Biochemist: The target is deoxycytidylate deaminase: MKIKTLVTMALAVSNESKCPSHKVGTVIVKNGRVISTGYNGTRAGGVNPDEHAINMGWAERAVDGVRLHPNHEDEYSSWANTHVIHSEMNALLYAARSGQSVDGATLVTSLSPCSNCAKHMAAAGIKKVIYHTLYSKSPEGWEKTLEDQGIEVEQYESVIDFNNYHVRVPRLPKFLTIM

The starting design is a 94-residue minibinder: EVYKVKSFKDFIEFVKEFIRELIKLGVKNELLIMEIYPAGEKPRPEPTPHSPNVVKVLVEGDRYYVDVGGEVYVLDEELEIINVRSSEDFKFFQ

Backbone model:
Amino acid sequence: MKIKTLVTMALAVSNESKCPSHKVGTVIVKNGRVISTGYNGTRAGGVNPDEHAINMGWAERAVDGVRLHPNHEDEYSSWANTHVIHSEMNALLYAARSGQSVDGATLVTSLSPCSNCAKHMAAAGIKKVIYHTLYSKSPEGWEKTLEDQGIEVEQYESVIDFNNYHVRVPRLPKFLTIM
Amino acid sequence: EVYKVKSFKDFIEFVKEFIRELIKLGVKNELLIMEIYPAGEKPRPEPTPHSPNVVKVLVEGDRYYVDVGGEVYVLDEELEIINVRSSEDFKFFQ
């Protein structure tokens, strides 16, 4: 399957997430077939992260979903560190539960992995990682962890190749002054 | 005005700068259209939200939505990308 198709599938899977912060989706491909998918969330039977955040007063409902209050982001993150499973791990664990080996597979994720998921992907035998969006607040080390194990890392960040493009914007008095 | 971009990084930083100017102007709830097009093509005389090669920037309170080619980048109040959704999952609030 083409990289564009795989990244599109990972983004579609991310839409299943009930997390009020990042929604992340992962697909695992082996021998040209998707053998697993996962999105970030609590375990089966656990409380959905969006509902928990509402119940704790950390978030409110908005027209486009549940939004964390900025002054409660740390409280949510502390809870999520214990209760929310990352999309990469969910995909790896689903493969394990279904008896599918991920050794030599390609993992495609909508958001760059954290260092913990990088370690687990390497240990599971993932050969290549493709990610769409770089998480700018991520601690260093995840990319080096993968590369040190000979794992190829590639970013596919847009369905549009922005090489040699022009942008035309509406005229705004202050924007034109600054530009 | 026409600006040249060479990468997604250039484009997204340009969009963030545009959003910062909207914030300074007090824009809170607005849909804005940018036209993107390959070098050598001509921009449309009167682009609409339904025109091809249009980037839609929706400002909704302290959240910013940038629809690029059917991918909607969700930016928080610090202009960090926190989510990427399909444009099919979004409706205008109009």
């Amino acid at each position: 399957m083409k990289i564009k198709t795989l990244v599109t599938m990972a983004l579609a899977v991310s839409n299943e997430s009930k997390c009020p912060s990042h929604k992340v989706g992962t697909v695992i491909v082996k021998n040209g077939r998707v053998i697993s998918t996962g999105y970030n969330g609590t375990r089966a039977g656990g409380v959905n992260p969006d509902e928990h955040a509402i119940n704790m007063g950390w978030a409110e409902r908005a027209v486009d979903g549940v939004r964390l209050h900025p002054n409660h982001e740390d409280e949510y993150s502390s809870w999520a560190n214990t209760h929310v499973i990352h999309s990469e791990m969910n995909a790896l664990l689903y493969a394990a539960r279904s008896g599918q080996s991920v050794d030599g597979a390609t993992l495609v994720t909508s958001l760059s992995p954290c260092s913990n998921c990088a370690k687990h992907m390497a240990a599971a035998g993932i050969k290549k990682v493709i990610y769409h969006t770089l998480y700018s607040k991520s601690p260093e080390g995840w990319e080096k962890t993968l590369e040190d194990q000979g794992i190829e890392v590639e970013q596919y960040e847009s369905v549009i190749d922005f090489n040699n493009y022009h942008v035309r914007v509406p005229r705004l008095p202050k924007f034109l002054t600054i530009m | 005005e026409v600006y040249k971009v060479k990468s997604f990084k250039d484009f997204i930083e340009f969009v963030k700068e545009f959003i910062r100017e909207l914030i300074k102007l007090g824009v809170k709830n607005e849909l804005l259209i940018m036209e993107i097009y390959p070098a050598g093509e001509k921009p449309r005389p009167e682009p609409t939200p339904h025109s091809p090669n249009v980037v839609k920037v929706l400002v909704e309170g302290d959240r910013y939505y940038v629809d690029v080619g059917g991918e909607v980048y969700v930016l928080d109040e610090e202009l960090e990308i926190i989510n990427v959704r399909s444009s099919e999952d979004f409706k205008f609030f109009q």

Where do they meet?

Structural biologist: Binder strands 1 and 2 pair with the target strand running from N164 to V169, while binder helix 1 covers hydrophobic target residues such as F162 and V167. The binder's later strands reach the target around D64, R67, H132 and N15. All structures and binding effects here are computed from models, not measured.

Biochemist: Binder E35, in strand 2, forms a backbone hydrogen bond with target R168. Would E35Q change predicted binding?

Structural biologist: Yes, this mutant is predicted to bind more strongly, and it becomes the parent sequence. Q35 keeps the backbone bond. Binder I36 gains contact with target Y165, while binder F11 loses target V167. Removing the charge may help the strand settle, though the contacts give no clear reason.

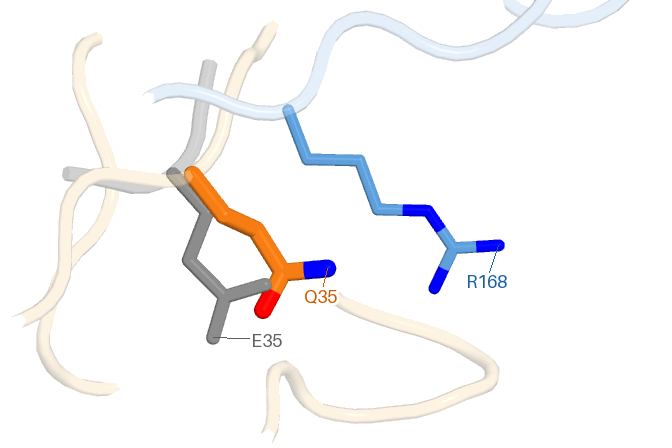
E35Q beside target R168, with the old side chain gray, the new one orange and target residues blue. Only one of the repeated predictions is pictured each time, with dashes for its possible hydrogen bonds; a bond that most other predictions lack is treated as absent in the text.

Biochemist: Binder R63, in strand 4, lies against target R67, another positive residue. Does R63H improve or worsen modelled binding?

Structural biologist: Neither; it looks neutral in the model, so the parent sequence stays. H63 still touches target R67 without the like-charge pairing, which suggests that the repulsion costs little.

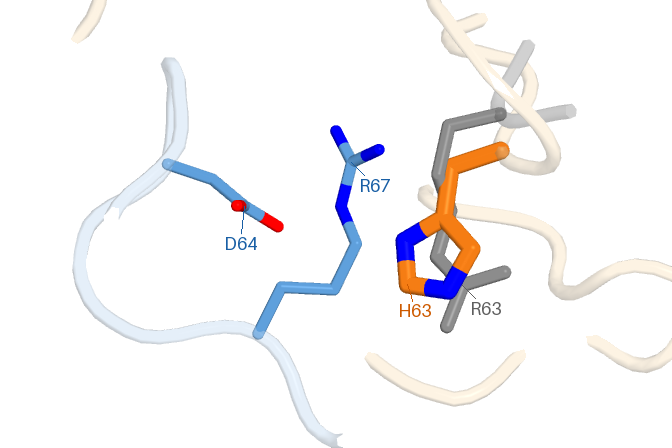
R63H with target D64 and R67.

Biochemist: Binder P38, in strand 2, rests on target Y165. True or false: P38I strengthens predicted binding.

Structural biologist: False; predicted binding weakens, and proline stays. The mutant cannot be placed reliably on the target, so its contacts are unknown. Proline's rigid ring may shape the backbone between neighbours that pair with the target strand.

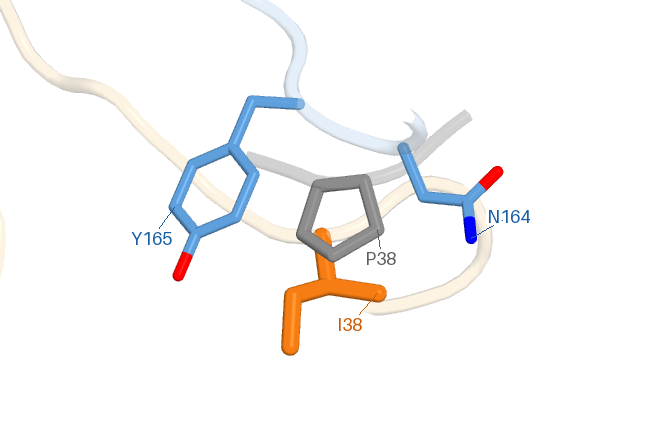
P38I with target N164 and Y165.

Biochemist: Binder E1, in strand 1, pairs with the backbone of target V169, and binder L32, in strand 2, touches target L176. Would E1M/L32V bind any differently from the parent sequence?

Structural biologist: No, essentially no differently by prediction, and neither edit is kept. M1 retains the backbone bond and reaches target L176, while the shorter V32 only grazes target P170 and L172. A gain and a loss in packing might cancel.

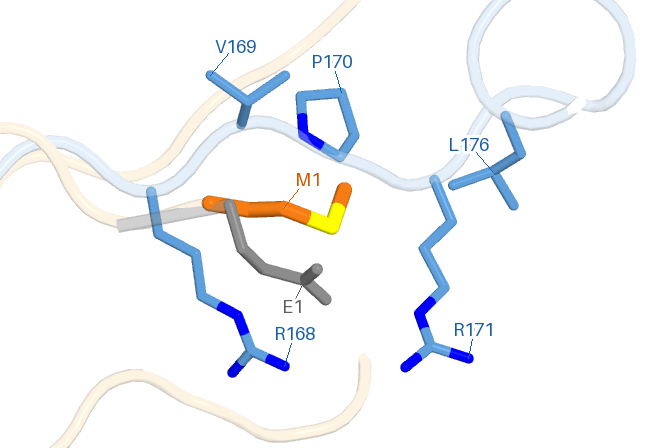
E1M with target R168, V169, P170, R171 and L176.

Biochemist: Binder S7 sits in a loop, just brushing target F162. Can you tell me whether S7R helps or hurts?

Structural biologist: It worsens predicted binding, so serine stays. No trustworthy bound arrangement emerges to explain why. A long, charged side chain may fit poorly beside that aromatic ring.

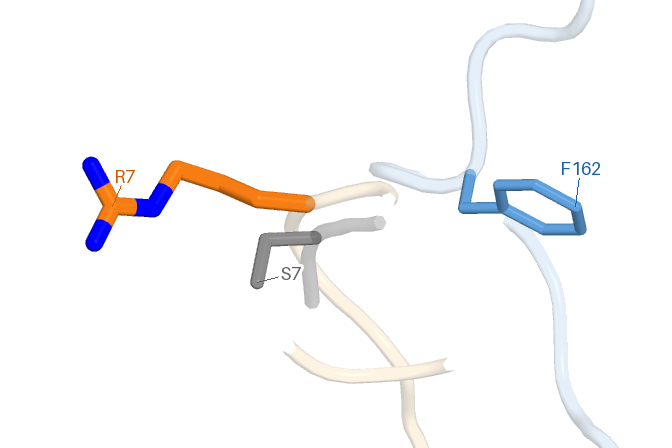
S7R with target F162.

Biochemist: Binder Y37, in strand 2, lies against target H166 and pairs with its backbone. Binder E60, in strand 3, forms a salt bridge with target R67. True or false: Y37Q/E60D strengthens modelled binding.

Structural biologist: False; modelled binding is essentially unchanged, and the parent sequence stands. Q37 keeps the backbone bond but loses the packing. D60 keeps the salt bridge, adds a backbone hydrogen bond to target R67 and touches target V63. The edits could offset each other, or both matter little.

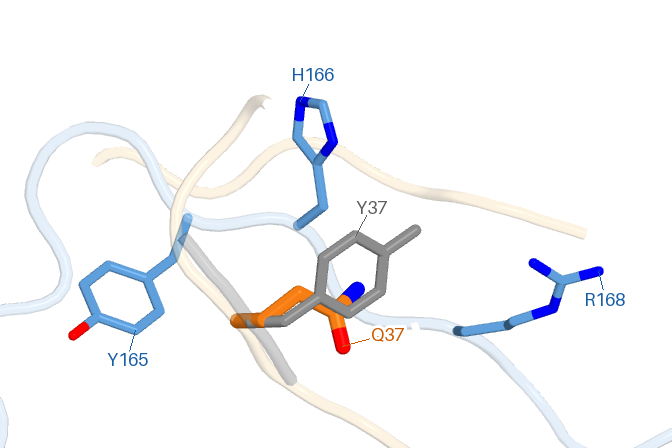
Y37Q with target Y165, H166 and R168.

Biochemist: Binder F14, in helix 1, contacts target V167 and V169, and binder E60 still bridges to target R67. Would F14V/E60D make a difference?

Structural biologist: Yes, it is expected to bind more strongly, and both edits join E35Q in the parent sequence. V14 touches only target V167. D60 holds the salt bridge, and both it and binder Y65 gain contact with target V63. The smaller side chains may allow a closer fit, but neither edit can be credited alone.

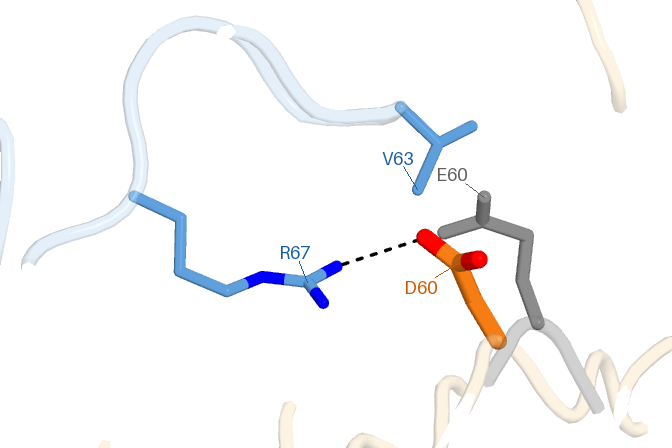
E60D with target V63 and R67.

Biochemist: Binder F8, in helix 1, leans on target E157 and F162. Binder Y73, in strand 5, touches target H132 and hydrogen-bonds to the backbone of target E157. Does F8R/Y73L improve matters or worsen them?

Structural biologist: It worsens computed binding and is dropped. R8 keeps both partners and adds a salt bridge to target E157, but L73 has no lasting contact with the target. Losing tyrosine's ring and hydroxyl may be costly, as may putting a charge beside target F162; the pair doesn't separate these.

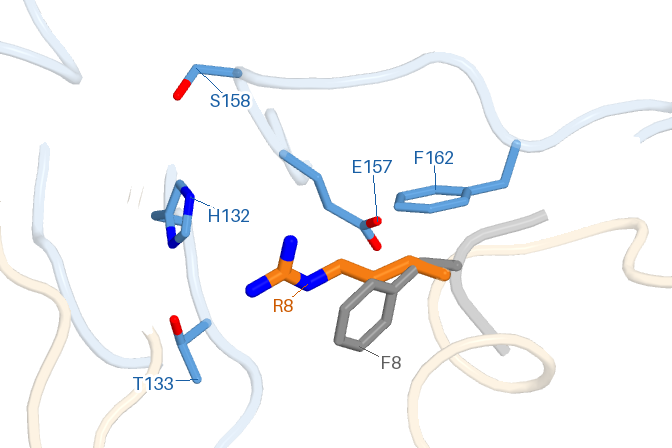
F8R with target H132, T133, E157, S158 and F162.

Biochemist: Back to binder E1 and its backbone bond with target V169. True or false: E1M alone strengthens predicted binding.

Structural biologist: False; the prediction is essentially unchanged, so E1 stays. Methionine makes the same bond and nothing more, as one might expect of a contact that uses only the main chain.

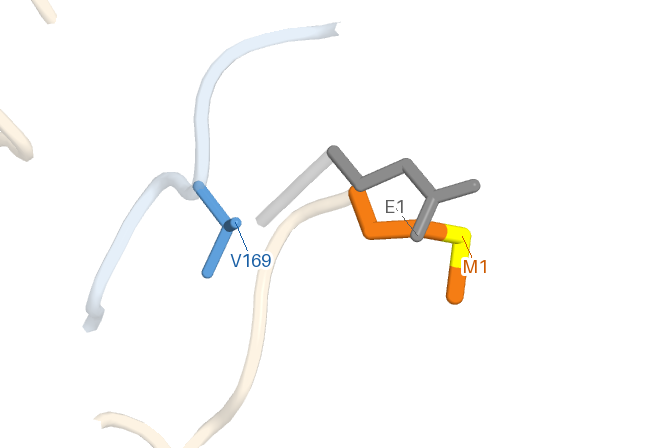
E1M with target V169.

Biochemist: Binder Y37 has both packing and backbone pairing with target H166. Would Y37V bind any differently?

Structural biologist: No, it is predicted to bind about as well, and is not carried forward. Like glutamine, valine loses the packing and preserves the backbone bond, so the aromatic ring appears dispensable.

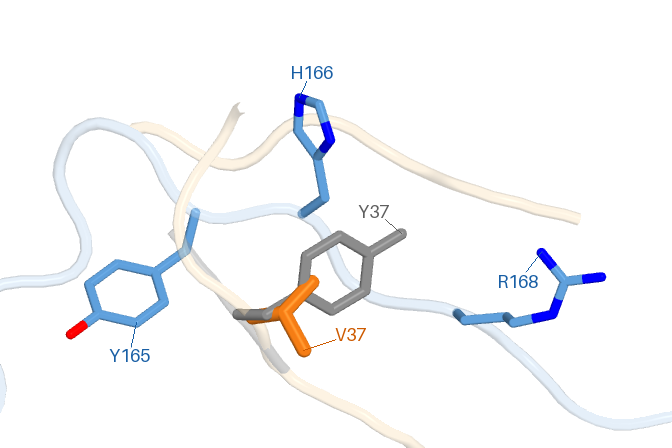
Y37V with target Y165, H166 and R168.

Biochemist: Binder V74, in strand 5, makes only glancing contact with target D64. Is V74H better or worse?

Structural biologist: Far worse for predicted binding, so valine stays. H74 finds no stable partner on the target, and binder Y65 loses its contact with target V63 and its hydrogen bond to target R67. Those losses alone don't explain so large an effect. Perhaps the bulkier, more polar histidine disturbs the binder's own packing.

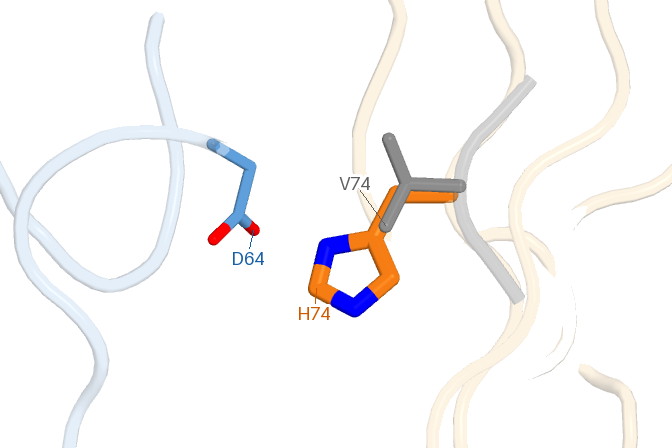
V74H with target D64.

Biochemist: Binder Y3, in strand 1, pairs with the backbone of target V167 and rests against target V169. True or false: Y3R strengthens computed binding.

Structural biologist: False; computed binding is about the same, and the parent sequence keeps tyrosine. R3 gives up the packing but holds the backbone bond, which again seems the part that matters.

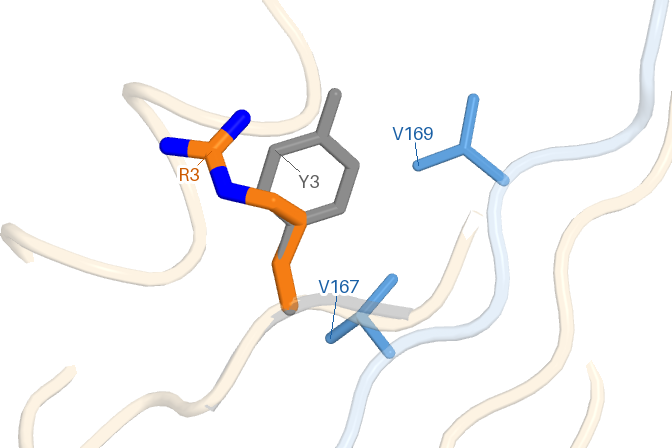
Y3R with target V167 and V169.

Biochemist: Further along that strand, binder V5 makes backbone bonds with target N164 and Y165 and nestles against target Y165 and V167. Would V5I change anything?

Structural biologist: Essentially nothing in predicted binding, so V5 remains. I5 keeps those contacts and also reaches target F162. This hydrophobic patch apparently has room for an extra carbon without rewarding it.

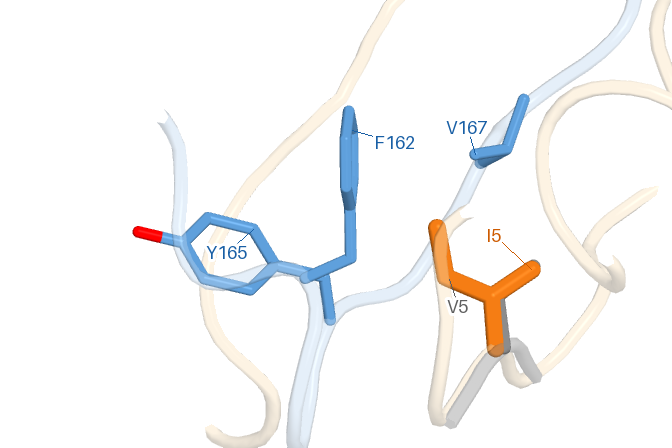
V5I with target F162, Y165 and V167.

Biochemist: Binder D60 touches target V63 and bridges to target R67. Binder I82, in strand 6, contacts target Y135 and makes a backbone hydrogen bond to target H22. Does D60M/I82L improve or worsen modelled binding?

Structural biologist: Neither; it is predicted to be neutral, and is not kept. M60 loses the salt bridge but lies against target V63 and D64, with a backbone hydrogen bond to target R67. L82 simply touches target H22. New packing may compensate for lost polar contacts. Binder Y65 also loses the same contacts as in V74H, so they are unlikely to account for that mutant's result.

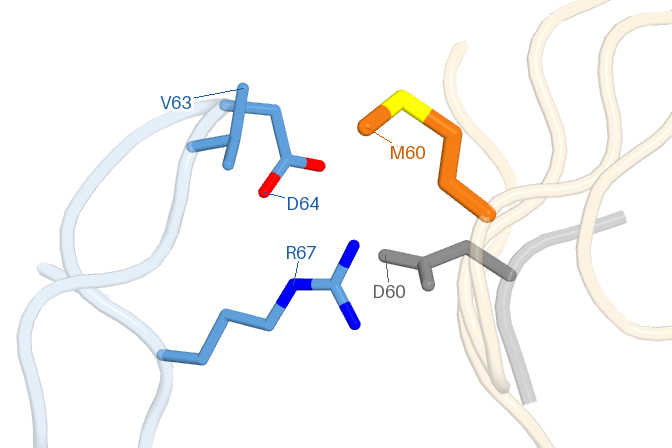
D60M with target V63, D64 and R67.

Biochemist: Binder A39, in a loop, pairs with the backbone of target N164 and touches target N164 and H166. True or false: A39S strengthens predicted binding.

Structural biologist: False; predicted binding hardly moves, and alanine stays. S39 keeps the pairing and adds hydrogen bonds to both residues, though it no longer packs against target H166. The new bonds may only replace those the hydroxyl would make with water.

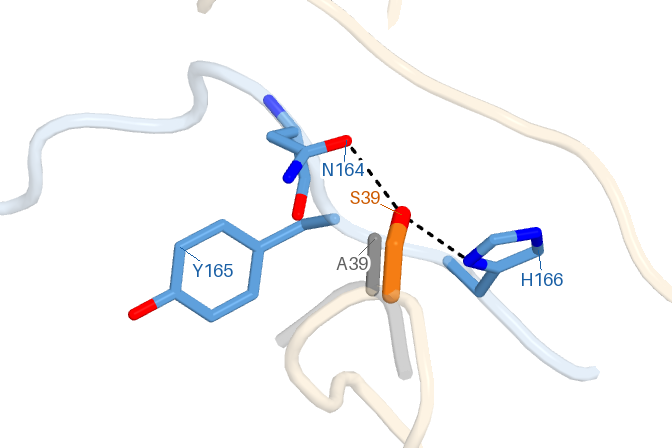
A39S with target N164, Y165 and H166.

Biochemist: Binder D89, in a loop, sits against N15 on a target helix. Would D89A bind any differently from the parent sequence?

Structural biologist: Yes, far more strongly by prediction, and the edit is kept. A89 only skims target N15, while binder I81 gains backbone hydrogen bonding with target S136 and binder V84 meets target S110. Similar gains accompany the neutral Y37V, so they are not a full explanation. Alanine may spare the cost of partly burying a carboxylate that has no salt bridge to the target.

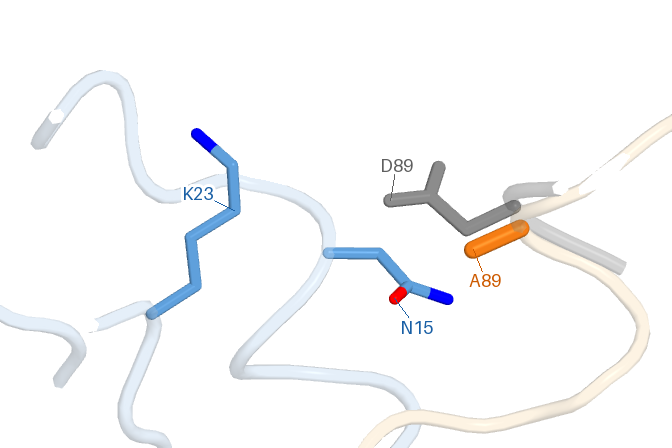
D89A with target N15 and K23.

Biochemist: Which design comes out best overall?

Structural biologist: The one carrying F14V/E35Q/E60D/D89A. It is predicted to bind far better than the start, and its interface is modelled with confidence.

Its sequence is: EVYKVKSFKDFIEVVKEFIRELIKLGVKNELLIMQIYPAGEKPRPEPTPHSPNVVKVLVDGDRYYVDVGGEVYVLDEELEIINVRSSEAFKFFQ

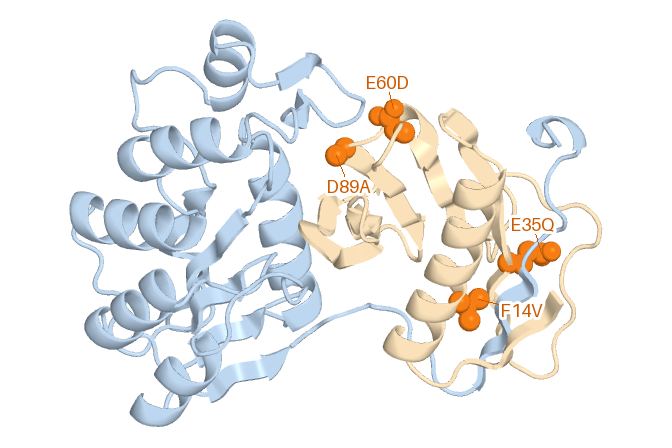
The whole final complex, with the target pale blue, the binder pale orange and the side chains changed by F14V/E35Q/E60D/D89A as orange spheres.

Biochemist: So what does this target want from a binder?

Structural biologist: The predictions favor backbone pairing with target N164 to V169, supplied by binder positions 1, 3, 5, 35, 37 and 39. Most of these tolerate the other side chains tried, though position 35 prefers neutral glutamine to glutamate. Hydrophobic binder residues V5, F8, F11, V14 and I36 cover target F162, Y165 and V167, and binder P38 is worth preserving.

Elsewhere, they favor retaining binder Y73, against target H132 and E157, together with binder F8. Aspartate at binder position 60 suits target V63 and R67 when accompanied by valine at 14, although its salt bridge appears replaceable. Binder strand 6 extends the interface through backbone pairing at I81 and hydrophobic packing at V84, and small, uncharged alanine is much preferred to aspartate at binder position 89.

The predictions argue against arginine at binder position 7, isoleucine at 38, the F8R/Y73L pair and especially histidine at 74. Positions that scarcely meet the target can still matter greatly, and extra contacts alone need not improve predicted binding.